# Designing a minibinder against GTP pyrophosphokinase

The target is GTP pyrophosphokinase: MNTQALVQVAQDIATRAHAGQVDKSGVEYITHPARVAAGVRAHGGDDAAIATAWLHDVLEDCEVTEADLGAAGIPVPVIEAVRALTKREGETLEDYCARVRGNPTGLLVKRADIEDNTDPARTAVLPAETRERLAAKYARTRSLLGFPQPH

The starting binder is: DELQDAKEKLEDKTTNFLRFFNKVANQPGARTPKGIDTLTAAARRLGIALRRFIGQAERDAAQ

Structure prediction before any mutation:
């Protein structure tokens, strides 16, 4: 599978898996993976990283398995990056971040993911208590991943 | 903390599920194969979030 077809296959899988899902503002959830993919491209990510960005929540949130990804032709390195990005039951933030740091593609995707989740346009609609808790969580996450704090 | 994160994911999936449940339950025009598939997918995502929340609550209770 060439790399352009890879991105389209990943996008199609994610679109189907997240179909009908909406965020707290009622916006189609698929727009989050789309923005993360755009962020990965803006950070110089290749098509494997862009495909990973489209898929990054499907194992965590949806009834999609690694076997489903493989059967669709998703390459092992992309599946491994999505696995690295998928939080495991009982896993601490520290252990999760250590695993993500061990996967360069996953780390790049996680950077774009945090940037989208902390975008003021998206966080401004949250209750103040929720916004403050998430800001603290993402500040700690950035520190564990070696990312700069926003100013 | 991990329990609060699981709780918030569960709350989001519950809201999504109820949105589609209310459409199918109250609007005959939403009782189509596509409408039912959408409701089914929301129910499956809710099931995943519920299982994760319960698992995290059990781990916290064991500490």

Nothing here was measured: all structures and effects on binding are a model's predictions.

## 1. What do Asn16Ser and Arg44Gln do together?

The pair scores far above the start and becomes the working design. On binder helix 1, Ser16 keeps asparagine's hydrogen bond to the target's Val22 backbone. On helix 2, Gln44 rests against target Glu63 without arginine's salt bridge. New packing appears at target His18, Ala19 and Val22, although binder Ile48 leaves Glu63. Smaller side chains may let the helices settle closer, but neither mutation can be credited alone.

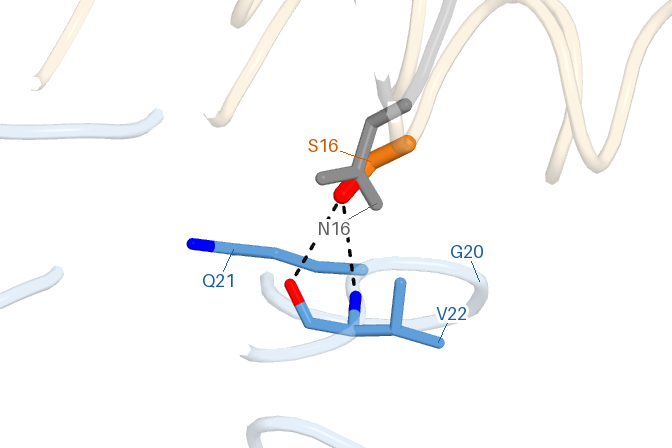
Asn16Ser, with the old side chain gray, the new one orange, and target Gly20, Gln21 and Val22 blue. These views use one predicted model apiece and draw its polar contacts as dashes; only those that persist from model to model count as bonds in the text.

## 2. Does Glu2Gln matter?

Computed binding is about the same, so the working design stays. Either residue, at the start of helix 1, only grazes the target around Glu91 and Thr92, which probably makes the charge unimportant.

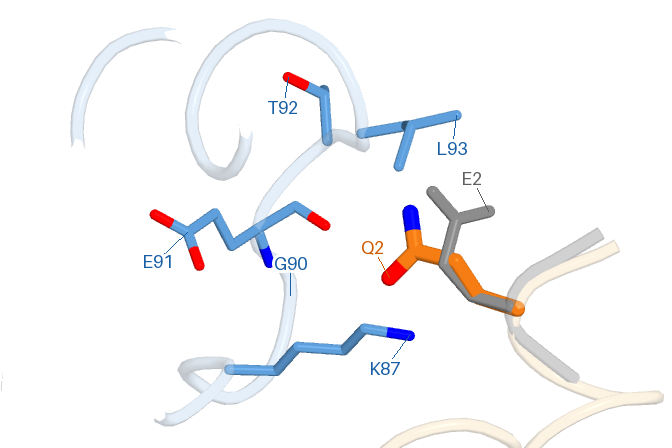
Glu2Gln near target Gly90, Glu91 and Thr92.

## 3. How do Glu8Arg and Arg45Phe fare?

They score far below the working design and are dropped. Binder Glu8 had formed a salt bridge with target Arg133, while binder Arg45, on helix 2, hydrogen-bonded to target Gln21 and the Ala17 and Ala19 backbone. The variant cannot be placed reliably, so its contacts are unknown. Charge repulsion at position 8 and phenylalanine's lack of hydrogen-bond donors are both plausible causes.

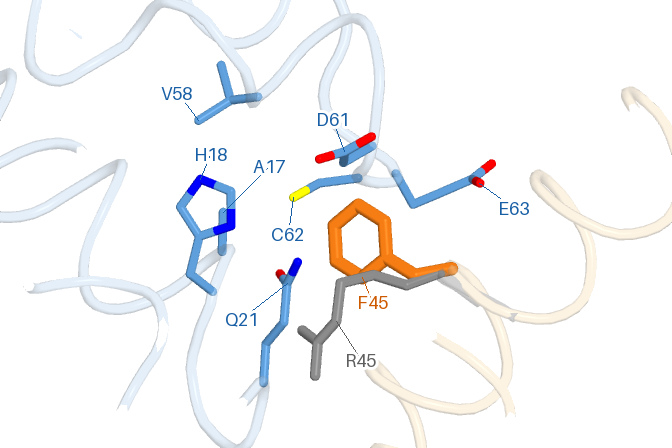
Arg45Phe, overlaid on the earlier design's pose, with target Ala17, His18, Gln21 and Cys62.

## 4. What follows from Ala41Leu?

Computed binding goes up, and the mutation is kept. Alanine on helix 2 hardly reached target Ala17, whereas leucine lies against target Arg16. Binder Ile48 also regains target Glu63. The larger hydrophobic side chain probably covers surface that alanine left open.

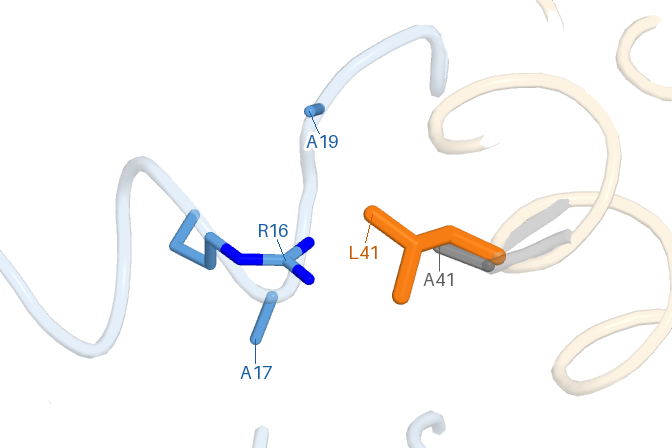
Ala41Leu beside target Arg16, Ala17 and Ala19.

## 5. What is the effect of Lys13Gln?

This variant is superior by the score and becomes the working design. Gln13, on helix 1, still touches target Gln21 but gives up lysine's contact and salt bridge with target Asp61. The contacts do not explain the gain, though binder Lys9 also pairs with Asp61 and may make a second positive charge unnecessary.

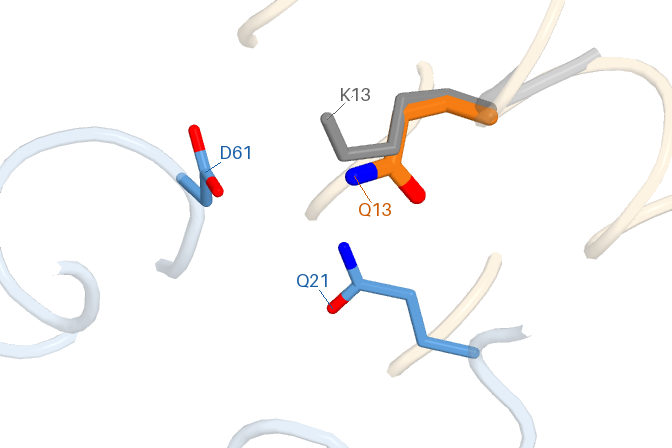
Lys13Gln with target Gln21 and Asp61.

## 6. What happens with Ser16Asn and Arg45Lys?

Computed binding goes down sharply, and neither is kept. Binder Asn16 holds the hydrogen bond to target Val22 and adds packing. Lys45 retains target Ala17 and Gln21 but loses arginine's bond to the Ala19 backbone and its contacts with His18 and Cys62. Binder Asp37 and Leu41 also let go of target Arg16. Helix 2 seems less well anchored, though either mutation could contribute.

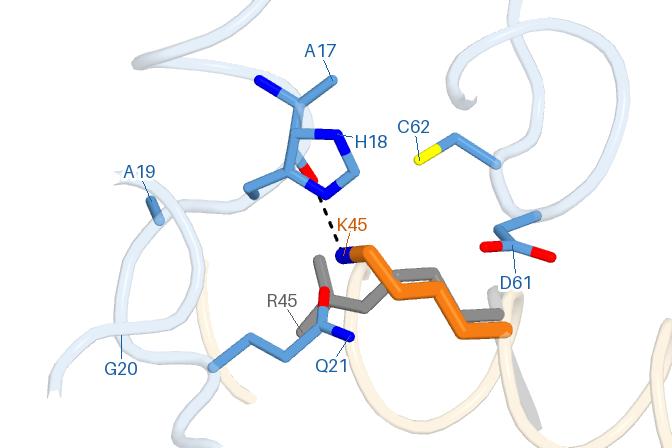
Arg45Lys among target Ala17, His18, Ala19 and Gln21.

## 7. Where do Asp37Glu and Arg45Met rank?

The pair is far inferior by the score and is set aside. Binder Asp37, on helix 2, had a salt bridge to target Arg16, and no dependable binding geometry emerges to show what replaces it. Glutamate preserves the charge, whereas methionine cannot donate arginine's hydrogen bonds, so position 45 is the likelier cause.

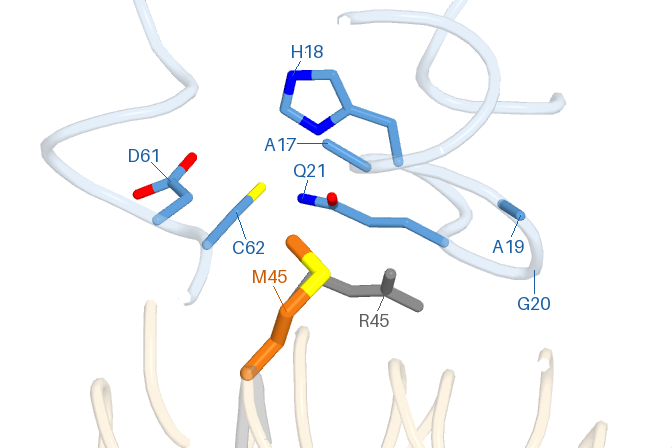
Arg45Met, overlaid on the earlier design's pose, with target Ala17, Ala19, Gln21 and Cys62.

## 8. How about Asp5Glu with Arg45Lys?

This combination scores far below the working design, which stands. On helix 1, Glu5 keeps the salt bridge to target Lys137 but loses the one to Arg133. Binder Lys45 bonds to the target backbone at both Ala17 and Ala19, yet no longer touches His18. These modest changes do not fully explain so large a drop; arginine's broad, flat end may fit in a way lysine cannot.

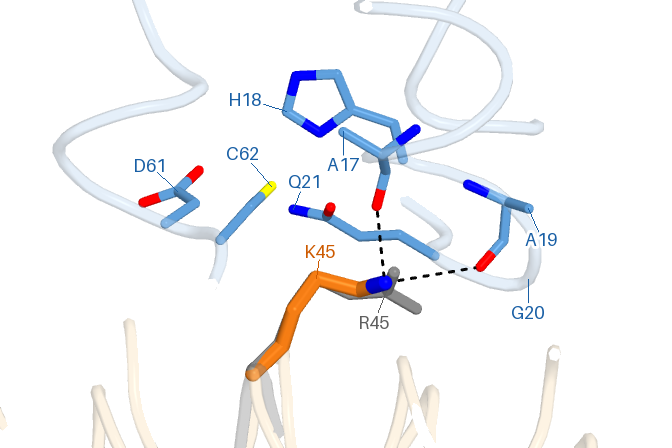
Arg45Lys with target Ala17, His18, Ala19 and Cys62.

## 9. What does Glu8Asp change?

It scores about level with the working design and is not adopted. The shorter acid on helix 1 still pairs with target Arg133, while binder Asp5 trades that partner for target Lys87. Either acid appears to serve at position 8.

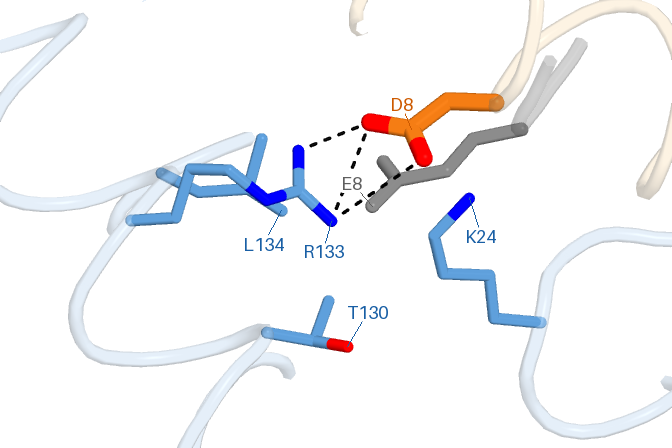
Glu8Asp near target Lys24, Thr130, Arg133 and Leu134.

## 10. What comes of Asp1Gln and Ser16Gln?

Computed binding goes down, so both are discarded. The binder's first residue only brushes target Arg133 in either form. Gln16 keeps the backbone bond to target Val22 and adds packing there, but binder Arg19 loses Val22, and salt bridges to target Glu60 and Lys24 disappear. The longer side chain at 16 may displace helix 1.

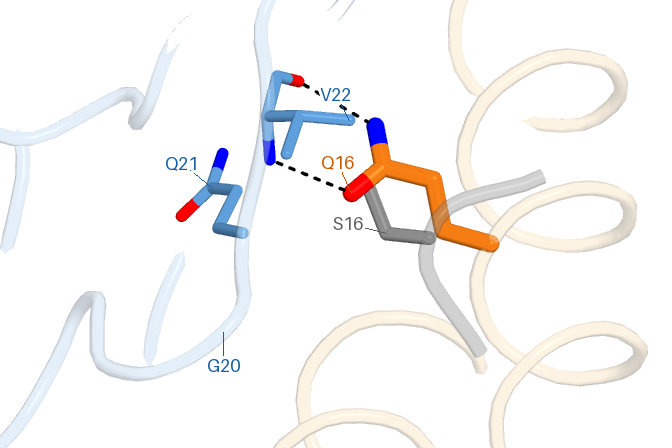
Ser16Gln beside target Gly20, Gln21 and Val22.

## 11. How does Glu8Asp perform alongside Gln44Ile?

Computed binding is essentially unchanged, and so is the working design. Binder Asp8 again pairs with target Arg133. Ile44 sits against target Glu63 without glutamine's hydrogen bond, suggesting that this bond contributes little.

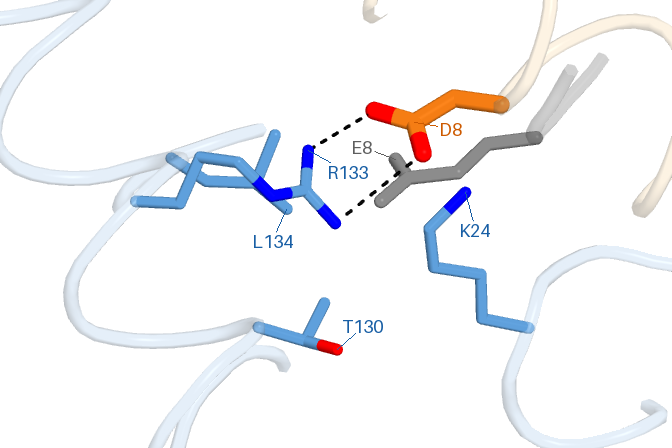
Glu8Asp with target Thr130, Arg133 and Leu134.

## 12. What does Asp37Glu do alone?

It scores on a par with the working design and is not carried forward. Both acids form the salt bridge to target Arg16. This points to Arg45Met as the source of the loss in trial 7.

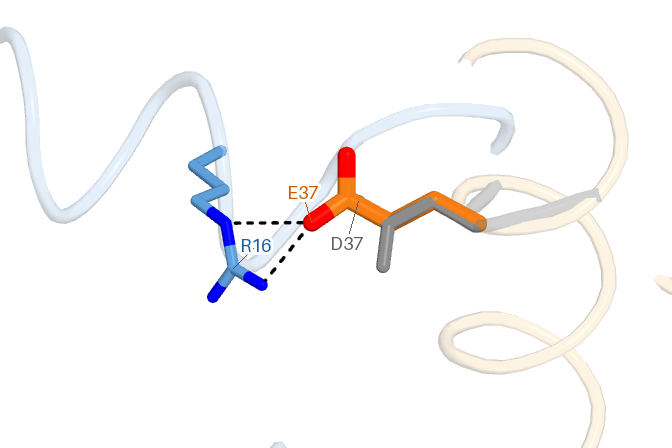
Asp37Glu and target Arg16.

## 13. How do Asp37Gln and Ile48Asn compare?

They are inferior by the score and are left behind. Neutral Gln37 loses the salt bridge to target Arg16, and binder Leu41 slips off that residue too. On helix 2, Asn48 exchanges packing against target Cys62 and Glu63 for a bond to the Glu60 backbone. The lost charge, the lost hydrophobic contact or both could be responsible.

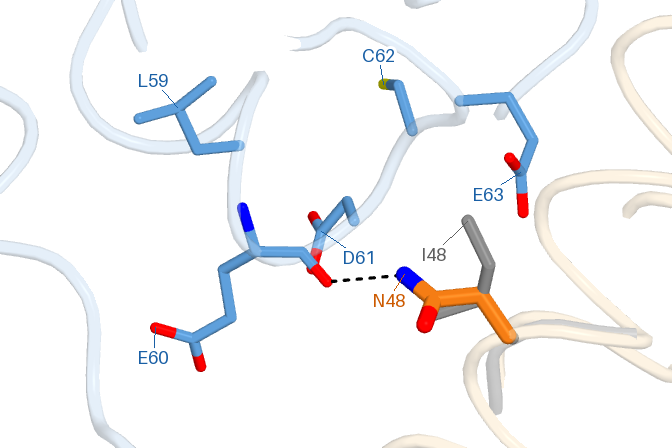
Ile48Asn near target Glu60, Cys62 and Glu63.

## 14. What results from Asp5Ala and Ser16Asp?

The variant scores far below the working design and is dropped. Its position on the target is uncertain, so any explanation is tentative. Alanine cannot make Asp5's salt bridges to target Arg133 and Lys137, and Asp16 would put a charge where serine bonded to the target's Val22 backbone.

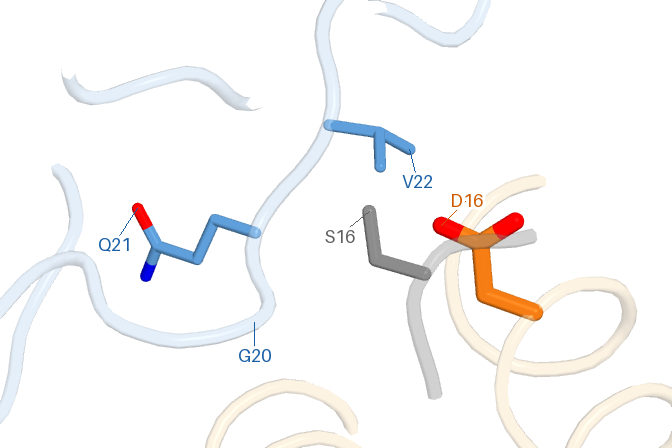
Ser16Asp with target Gly20, Gln21 and Val22.

## 15. How does Ser16Trp fare?

Computed binding goes down steeply, and serine stays. Tryptophan leans on target Val22 but loses the backbone hydrogen bond. Binder Arg19 also leaves Val22, and binder Asp37 loses its salt bridge to target Arg16. The ring is probably too bulky for a close approach to this target loop.

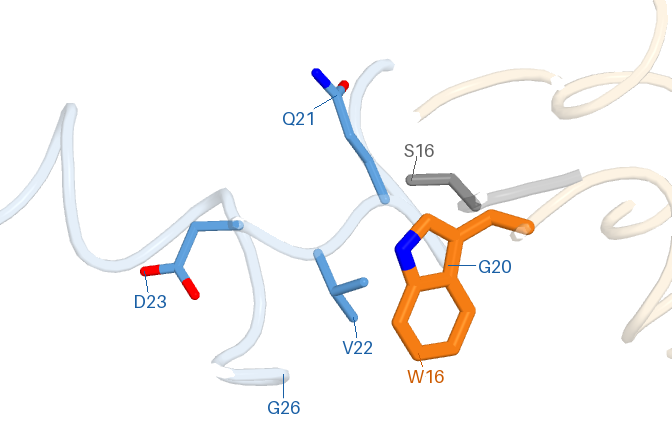
Ser16Trp among target Gly20, Gln21, Val22 and Asp23.

## 16. What happens with Arg45His?

It scores below the working design, so arginine stays. Histidine keeps the backbone bonds to target Ala17 and Ala19 and adds one to Asp61, but touches Gly20 instead of His18. Binder Ser16 shifts its bond from target Val22 to Gly20, and binder Asp12 loses its salt bridge to target Lys24. The extra local bond apparently cannot offset these rearrangements.

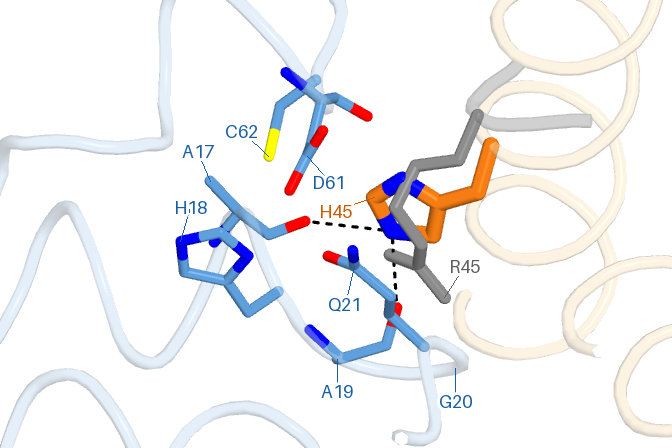
Arg45His with target Ala17, His18, Ala19, Gly20 and Asp61.

## 17. What do Phe20Val and Arg52Lys do together?

Computed binding goes up, and both join the working design. On helix 1, Val20 settles against target Gly20, where phenylalanine had no consistent contact. On helix 2, Lys52 keeps the bond to the target's Glu60 backbone while its packing moves from Glu60 to Glu89. Compact valine may suit the loop better, but the two effects cannot be separated.

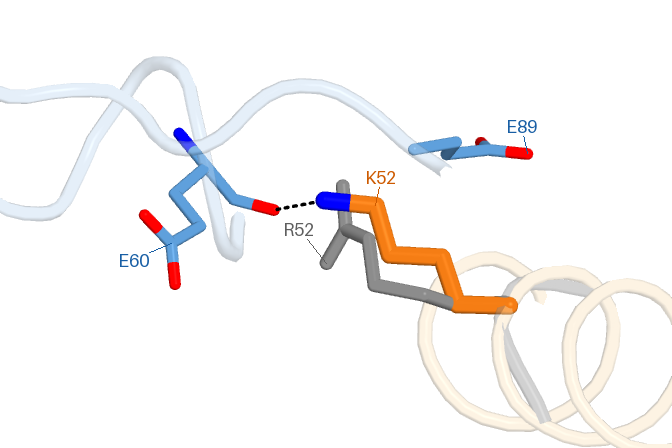
Arg52Lys with target Glu60 and Glu89.

## What does this target want from a binder?

The best design scores far above the start and carries Lys13Gln, Asn16Ser, Phe20Val, Ala41Leu, Arg44Gln and Arg52Lys. Its interface is predicted with confidence.

Its sequence is: DELQDAKEKLEDQTTSFLRVFNKVANQPGARTPKGIDTLTLAAQRLGIALRKFIGQAERDAAQ

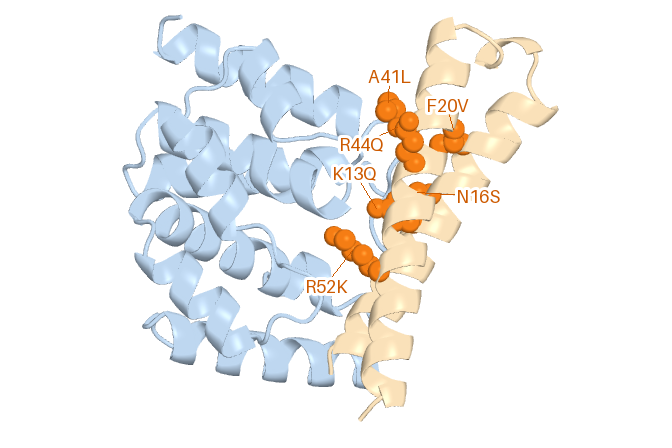
The final complex, with the target pale blue, the binder pale orange and side chains that differ from the start as orange spheres.

The predictions favor arginine at binder position 45, bonding to the target's Ala17 and Ala19 backbone and fitting against His18, Gln21 and Cys62. They also favor a small, neutral hydrogen-bonding residue, serine, at 16 beside target Val22. Every variant replacing either scores lower, although only Arg45His and Ser16Trp are tested alone.

Around these anchors, the preferred binder has hydrophobic Leu41 against target Arg16, Ile48 against target Cys62 and Glu63, and neutral Gln13. Its acids at 5, 8, 12 and 37 meet the target's positive side chains, with either length tolerated at 8 and 37, while its Lys9 meets target Glu60 and Asp61. Binder Val20, Gln44 and Lys52 are supported only as members of pairs.

The predictions argue against replacing Arg45 or adding bulk at 16 and, less directly, against a charge at 16, a polar residue at 48 or removing the acids at 5, 8 and 37. An added contact is best judged by what happens across the whole interface.